The target is the eukaryotic large ribosomal subunit protein eL30: MAKKSKKNAGDNINAKLQLVMKSGKYQFGRKSCLKALRTGKGKLVVVSSNCPPIQRSVIEYYAMLSKCGVHDYHGDNNDLGTACGKLFRISCLIITDVGDSDIIKTNE

The starting minibinder is: SLTDIFSEAELHAIAQMLLDILVEEDERRARGLPPLMSDERFEEYDRIFKIFRAALRELKERRRAEEERRQ

A model of the two together, with the target as the first chain:
């Protein structure tokens, strides 16, 4: 019985992120994430595996208060930057408009 | 557990106070200003904050689950 679900899950999140980058609205960096969370505009926050612990704590707290989801990206800030099609490291980003992506509906 | 000792409002107030302390120190360090506390104390505040945040999350999840059962 051959199953392929784990490989698809990993590739799926990167593809959904790329669609957000093309069709949605987002911001990256801790200040932008916190600002969007405080104003209720955040739909999903994505945090790299090596996001500094205090920054992760702050982001997760505000996300909990604003009912914004938090996705723990299974990759470091280099991997997340590459997944978003950027030439710089991204420790955290917030999606304010998912555009055509169903990244939230998949609920990782 | 903290959920037996503190109400949701109390957990929120304590967690917010701890978070304000963490954010102020983090912003100072990012700007290159002298720290207000040692690295050890900074990490201790973060550990305590995580405990209160976890308790607050637990209460919110219990409330959601109760609402679903009553539907």

All structures and outcomes here are a model's predictions, plausible but untested by experiment.

The binder's Phe49 rests against target Ser57 and Tyr61, so how would F49M change the interaction? It is predicted to weaken it. No reliable pose emerges, but a flexible methionine may be a poor substitute for a flat ring beside the target's tyrosine. The starting sequence remains the working design.

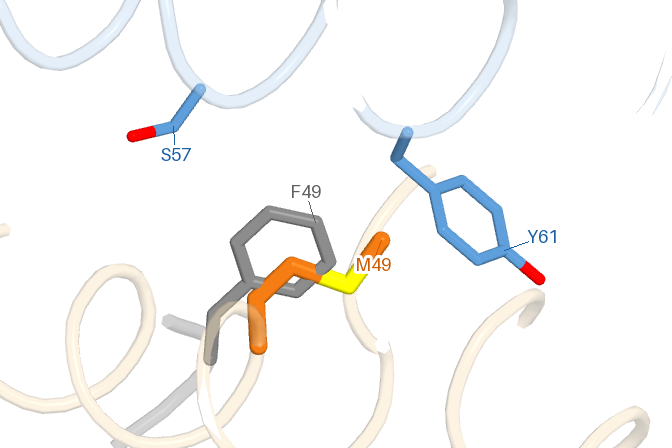
F49M beside target Ser57 and Tyr61, with the old side chain gray, the new one orange and target residues blue. Each close-up shows one of several predicted models, with close polar atoms joined by dashes; the text counts only contacts that most of the models share.

Binder Asp26 forms a salt bridge with target Arg30. Binder Arg53 forms another with target Glu60, hydrogen-bonds to the Ser57 backbone and touches Tyr61 and Met64. Is predicted binding preserved, improved or reduced following D26R and R53I? Reduced. The binder's placement becomes uncertain. Losing both charge pairs and putting a positive charge near target Arg30 could each contribute.

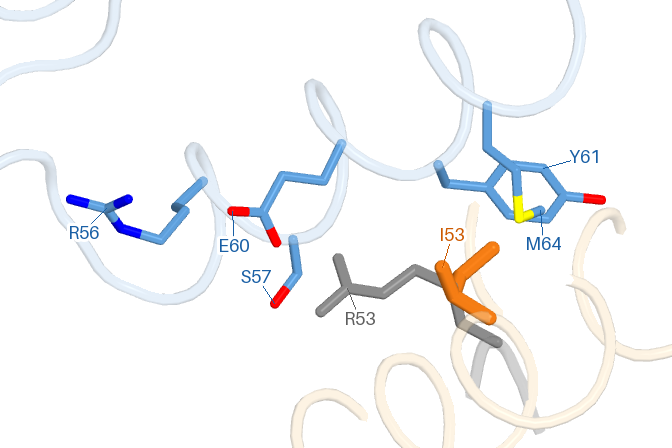
R53I overlaid on the earlier pose, with target Ser57, Glu60, Tyr61 and Met64.

What verdict describes the expected effect of D26F with F49S, replacing the binder's partner for target Arg30 and its ring against target Ser57 and Tyr61? Decline. The model settles on no clear arrangement. Serine is probably too small to fill the ring's space, though the lost acid may also matter.

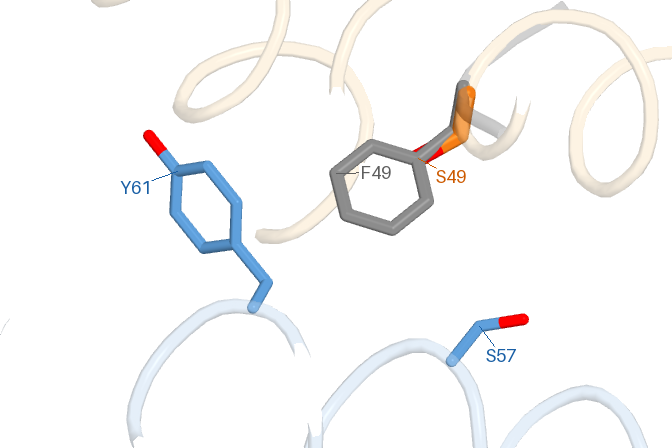
F49S overlaid on the earlier pose, with target Ser57 and Tyr61.

Leu56, on the binder's second helix, leans on target Met64. How would L56Q alter binding? It is predicted to weaken it. The new contacts are uncertain, but a polar amide likely suits the greasy methionine less well than leucine does.

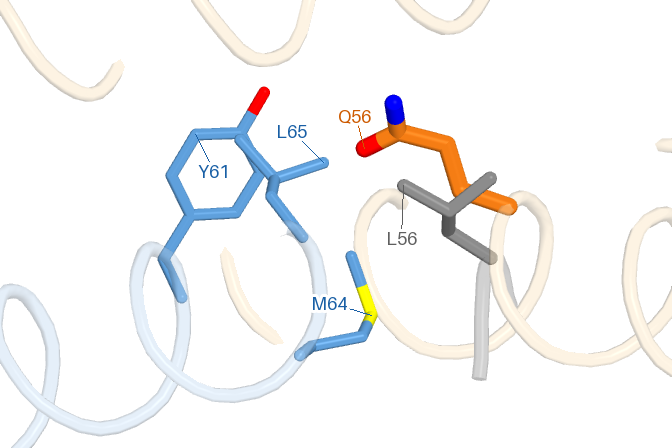
L56Q with target Tyr61, Met64 and Leu65.

Binder Asp46 touches target Ile54 and hydrogen-bonds to target Ser57, while binder Arg57 lies against target Met64. Does modelled binding hold, rise or fall after D46I and R57N? It falls, and no dependable pose is found. Asparagine may be too short to reach the methionine, and isoleucine, branched close to the backbone, may fit this helical site poorly.

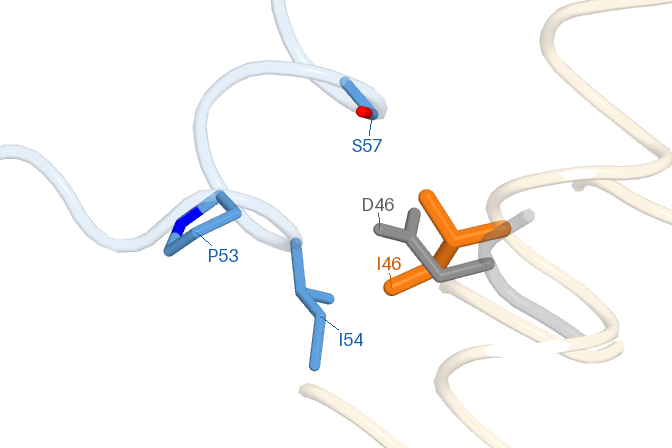
D46I with target Pro53, Ile54 and Ser57.

What is predicted for D26L with R53N, which replace the binder's salt-bridge partners for target Arg30 and Glu60? Decline. With the pose unresolved, one possible cause is that asparagine covers less of target Tyr61 and Met64 than arginine does. The trial cannot separate this from the loss of binder Asp26.

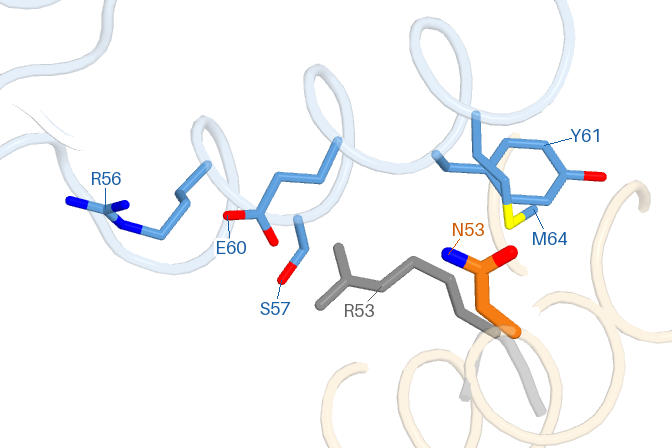
R53N overlaid on the earlier pose, with target Ser57, Glu60, Tyr61 and Met64.

How would the interaction respond to D26T and L56S, exchanging the binder's acid at target Arg30 and its leucine at target Met64? It would weaken, according to the model, which cannot place this variant reliably. Threonine cannot form a salt bridge, and serine presumably offers the methionine little nonpolar surface.

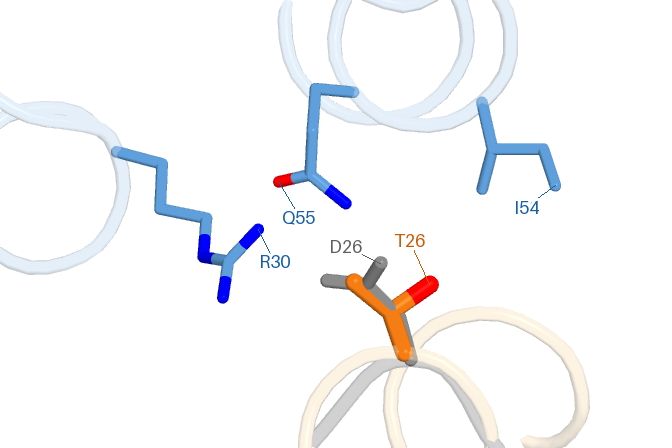
D26T overlaid on the earlier pose, with target Arg30, Ile54 and Gln55.

Is predicted binding preserved, improved or reduced when D46L alone replaces the binder aspartate that meets target Ile54 and Ser57? Roughly preserved. Leucine keeps the contact with target Ile54 and gives up the hydrogen bond, suggesting that the bond is dispensable or that nonpolar packing compensates. The substitution is not carried forward.

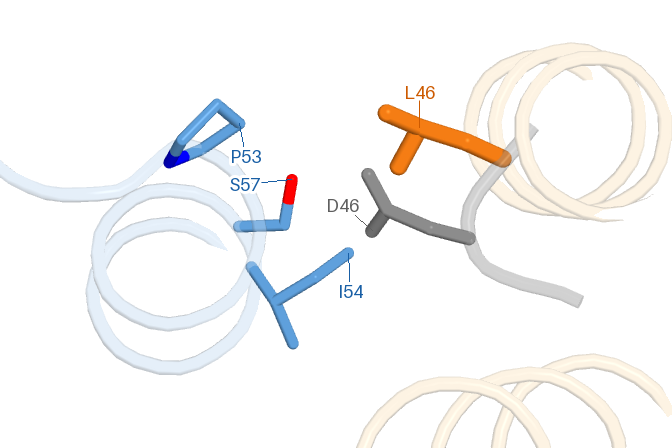
D46L with target Pro53, Ile54 and Ser57.

Which word sums up the computed effect of F49R, where the binder's ring meets target Ser57 and Tyr61? Decline. No trustworthy pose results, perhaps because burying a charge here is costly. The working design is still the starting sequence.

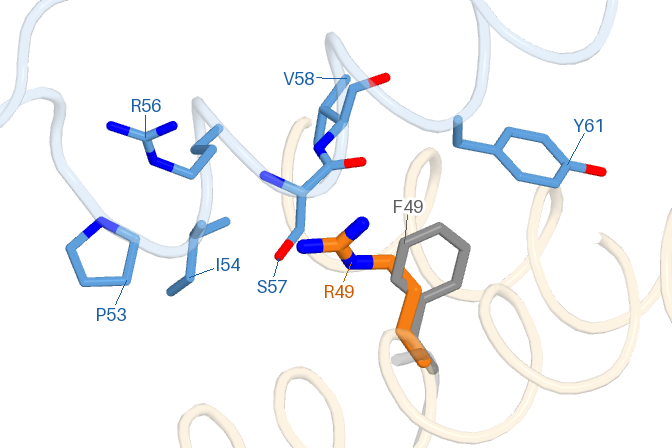
F49R overlaid on the earlier pose, with target residues including Ile54, Ser57, Val58 and Tyr61.

Binder His12 touches target Leu65, and binder Arg53 engages target Ser57, Glu60, Tyr61 and Met64. How would H12R with R53Y change the interaction? It is predicted to strengthen it greatly, and both substitutions enter the working design.

Binder Arg12 keeps the contact with target Leu65 and adds a backbone hydrogen bond with target Tyr61. Binder Tyr53 lies across target Glu60, Tyr61 and Met64, without the former salt bridge or hydrogen bond. Elsewhere, binder Gln16 gains packing and a hydrogen bond with target Tyr61, and binder Leu19 reaches target Ser57. A broad ring may suit this patch better than a charge pair, though neither substitution can be credited alone.

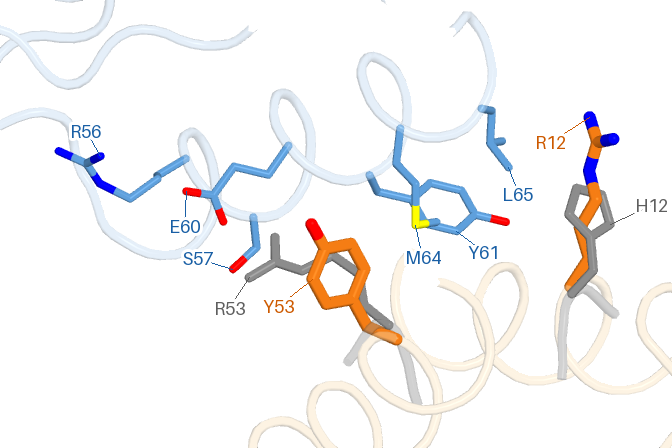
R53Y and H12R with target Ser57, Glu60, Tyr61, Met64 and Leu65.

Binder Asp46 now only grazes target Ile54, while binder Tyr53 covers target Glu60, Tyr61 and Met64. Is expected binding preserved, improved or reduced following D46F and Y53H? Improved, and both are kept.

Binder Phe46 spreads over target Pro53, Ile54 and Ser57, and binder His53 retains the tyrosine's partners. The contacts just gained by binder Gln16 and Leu19 disappear. Wider nonpolar coverage by phenylalanine is a plausible reason for the gain, although histidine may contribute.

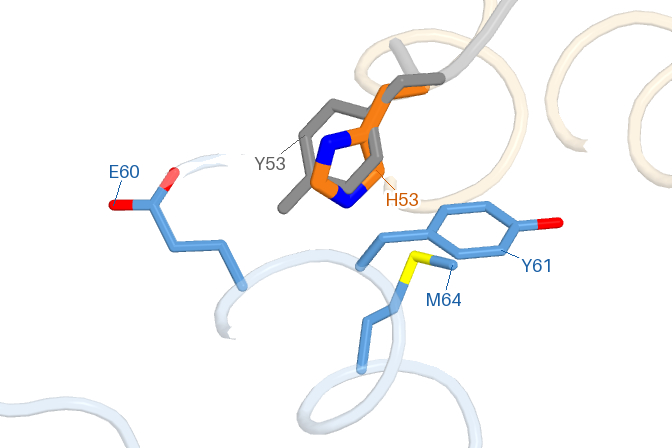
Y53H with target Glu60, Tyr61 and Met64.

Binder Val23 brushes target Ile54 and Val58, and binder Phe46 covers target Pro53, Ile54 and Ser57. What, follows from V23M with F46I? Decline, and the predicted drop is large. Methionine sits against target Val58, while the new isoleucine reaches only target Ile54. Losing the ring's reach probably hurts, but the longer methionine could share the blame.

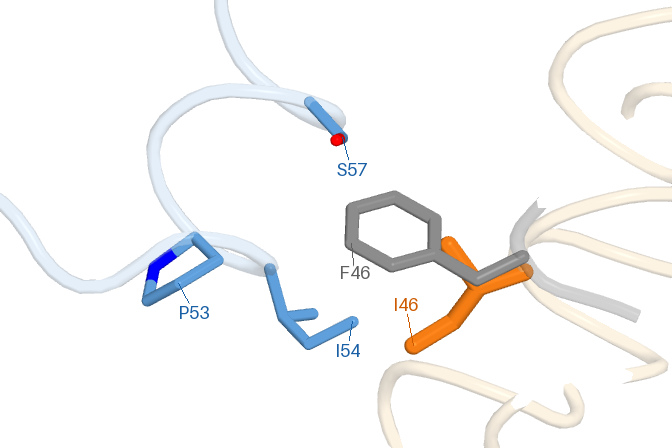
F46I with target Pro53, Ile54 and Ser57.

How would L56F, enlarging the binder leucine beside target Met64, affect the interaction? It is expected to weaken it, so leucine stays. The ring touches target Tyr61, Met64 and Leu65, and binder Glu27 gains a salt bridge with target Arg30. These added contacts do not explain the decline.

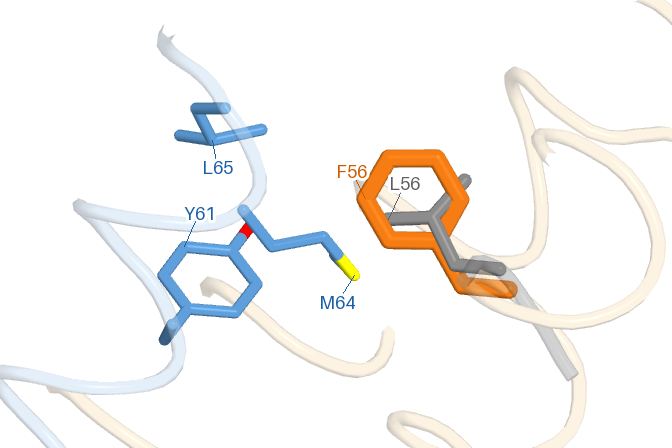
L56F with target Tyr61, Met64 and Leu65.

Is modelled binding preserved, improved or reduced when F49Y adds a hydroxyl to the binder ring resting on target Tyr61? Sharply reduced, and the variant is set aside. No convincing pose remains. The site may be too snug for the hydroxyl, or may bury it without a hydrogen-bond partner.

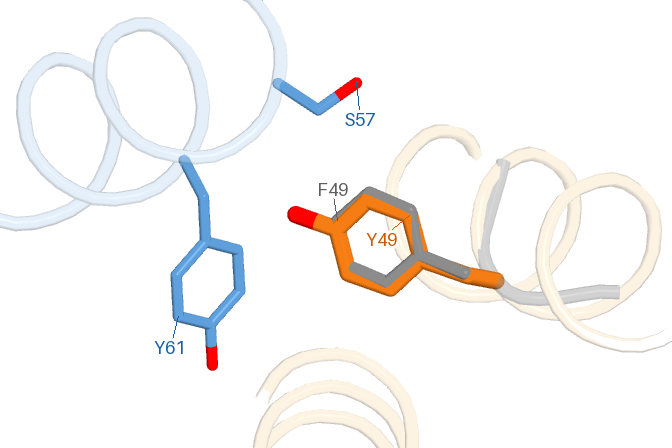
F49Y overlaid on the earlier pose, with target Ser57 and Tyr61.

Lys60, on the binder's second helix, lies against target Met64. Which verdict captures the predicted effect of K60L? Improvement. Leucine joins the working design and keeps that contact, while binder Arg64 gains a hydrogen bond to the backbone of target Met64 and touches target Lys67. Leucine likely matches the nonpolar methionine better and may help seat this end of the helix.

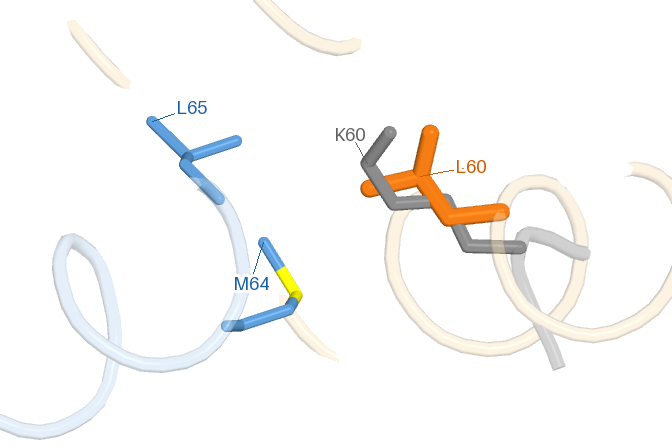
K60L with target Met64 and Leu65.

Binder Leu22 skims target Ile54, and binder Phe49 presses on target Tyr61. How would L22Y with F49I change the interaction? It is predicted to weaken it greatly. Neither new residue keeps a stable target contact, and the binder shifts. Its Arg12 and Ala15 lose their interactions with target Tyr61, and its Gln16 loses the hydrogen bond to target Tyr62. Removing the phenylalanine may unseat both helices, though the bulky new tyrosine could also be responsible.

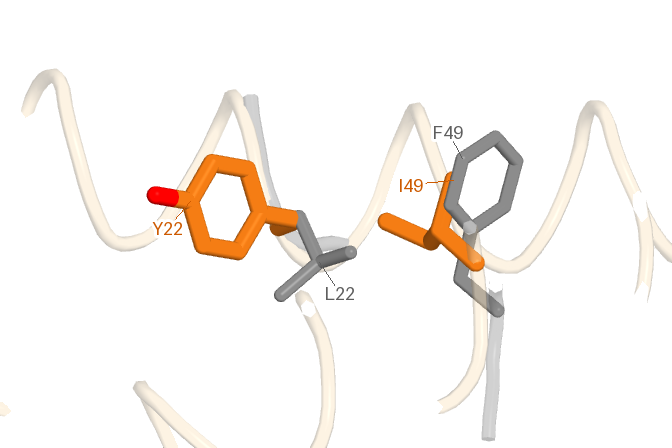
L22Y and F49I with the old binder overlaid on the new pose and no target residue near enough to draw.

Which design comes out best overall? The one carrying H12R, D46F, R53H and K60L, predicted to bind far better than the start: SLTDIFSEAELRAIAQMLLDILVEEDERRARGLPPLMSDERFEEYFRIFKIFHAALRELLERRRAEEERRQ

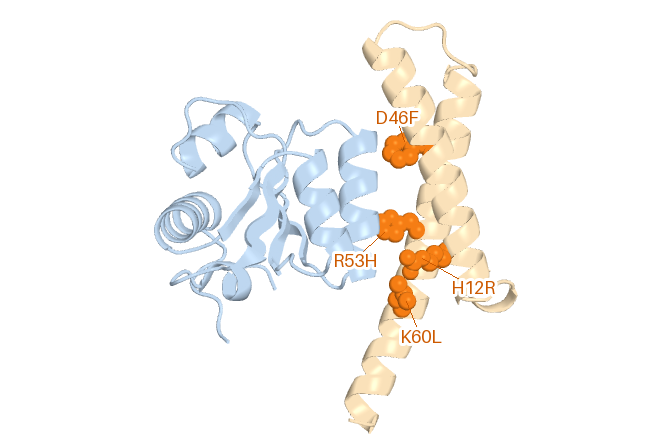
The final complex, with the target pale blue, the binder pale orange and side chains that differ from the start as orange spheres.

What does this target want from a binder? The predictions favor largely nonpolar coverage of its helical surface from Pro53 to Leu65, especially Tyr61 and Met64. On the binder's second helix, that means phenylalanine at 49 against target Tyr61 and leucines at 56 and 60 against target Met64. Phenylalanine at binder position 46 and histidine or tyrosine at 53 are also favored, though only paired substitutions support them.

On the binder's first helix, Ala15 and Leu19 add packing around target Tyr61, while Arg12 and Gln16 supply hydrogen bonds. An acid near target Arg30 appears useful, and binder Glu27 fills that role in the final design. Every variant lacking binder Asp26 fares worse, but each carries a second substitution.

The predictions argue against replacing binder Phe49, even with tyrosine, and against either a polar residue or a bulky ring at binder position 56. They seem to reward the fit of each side chain more than additional contacts alone.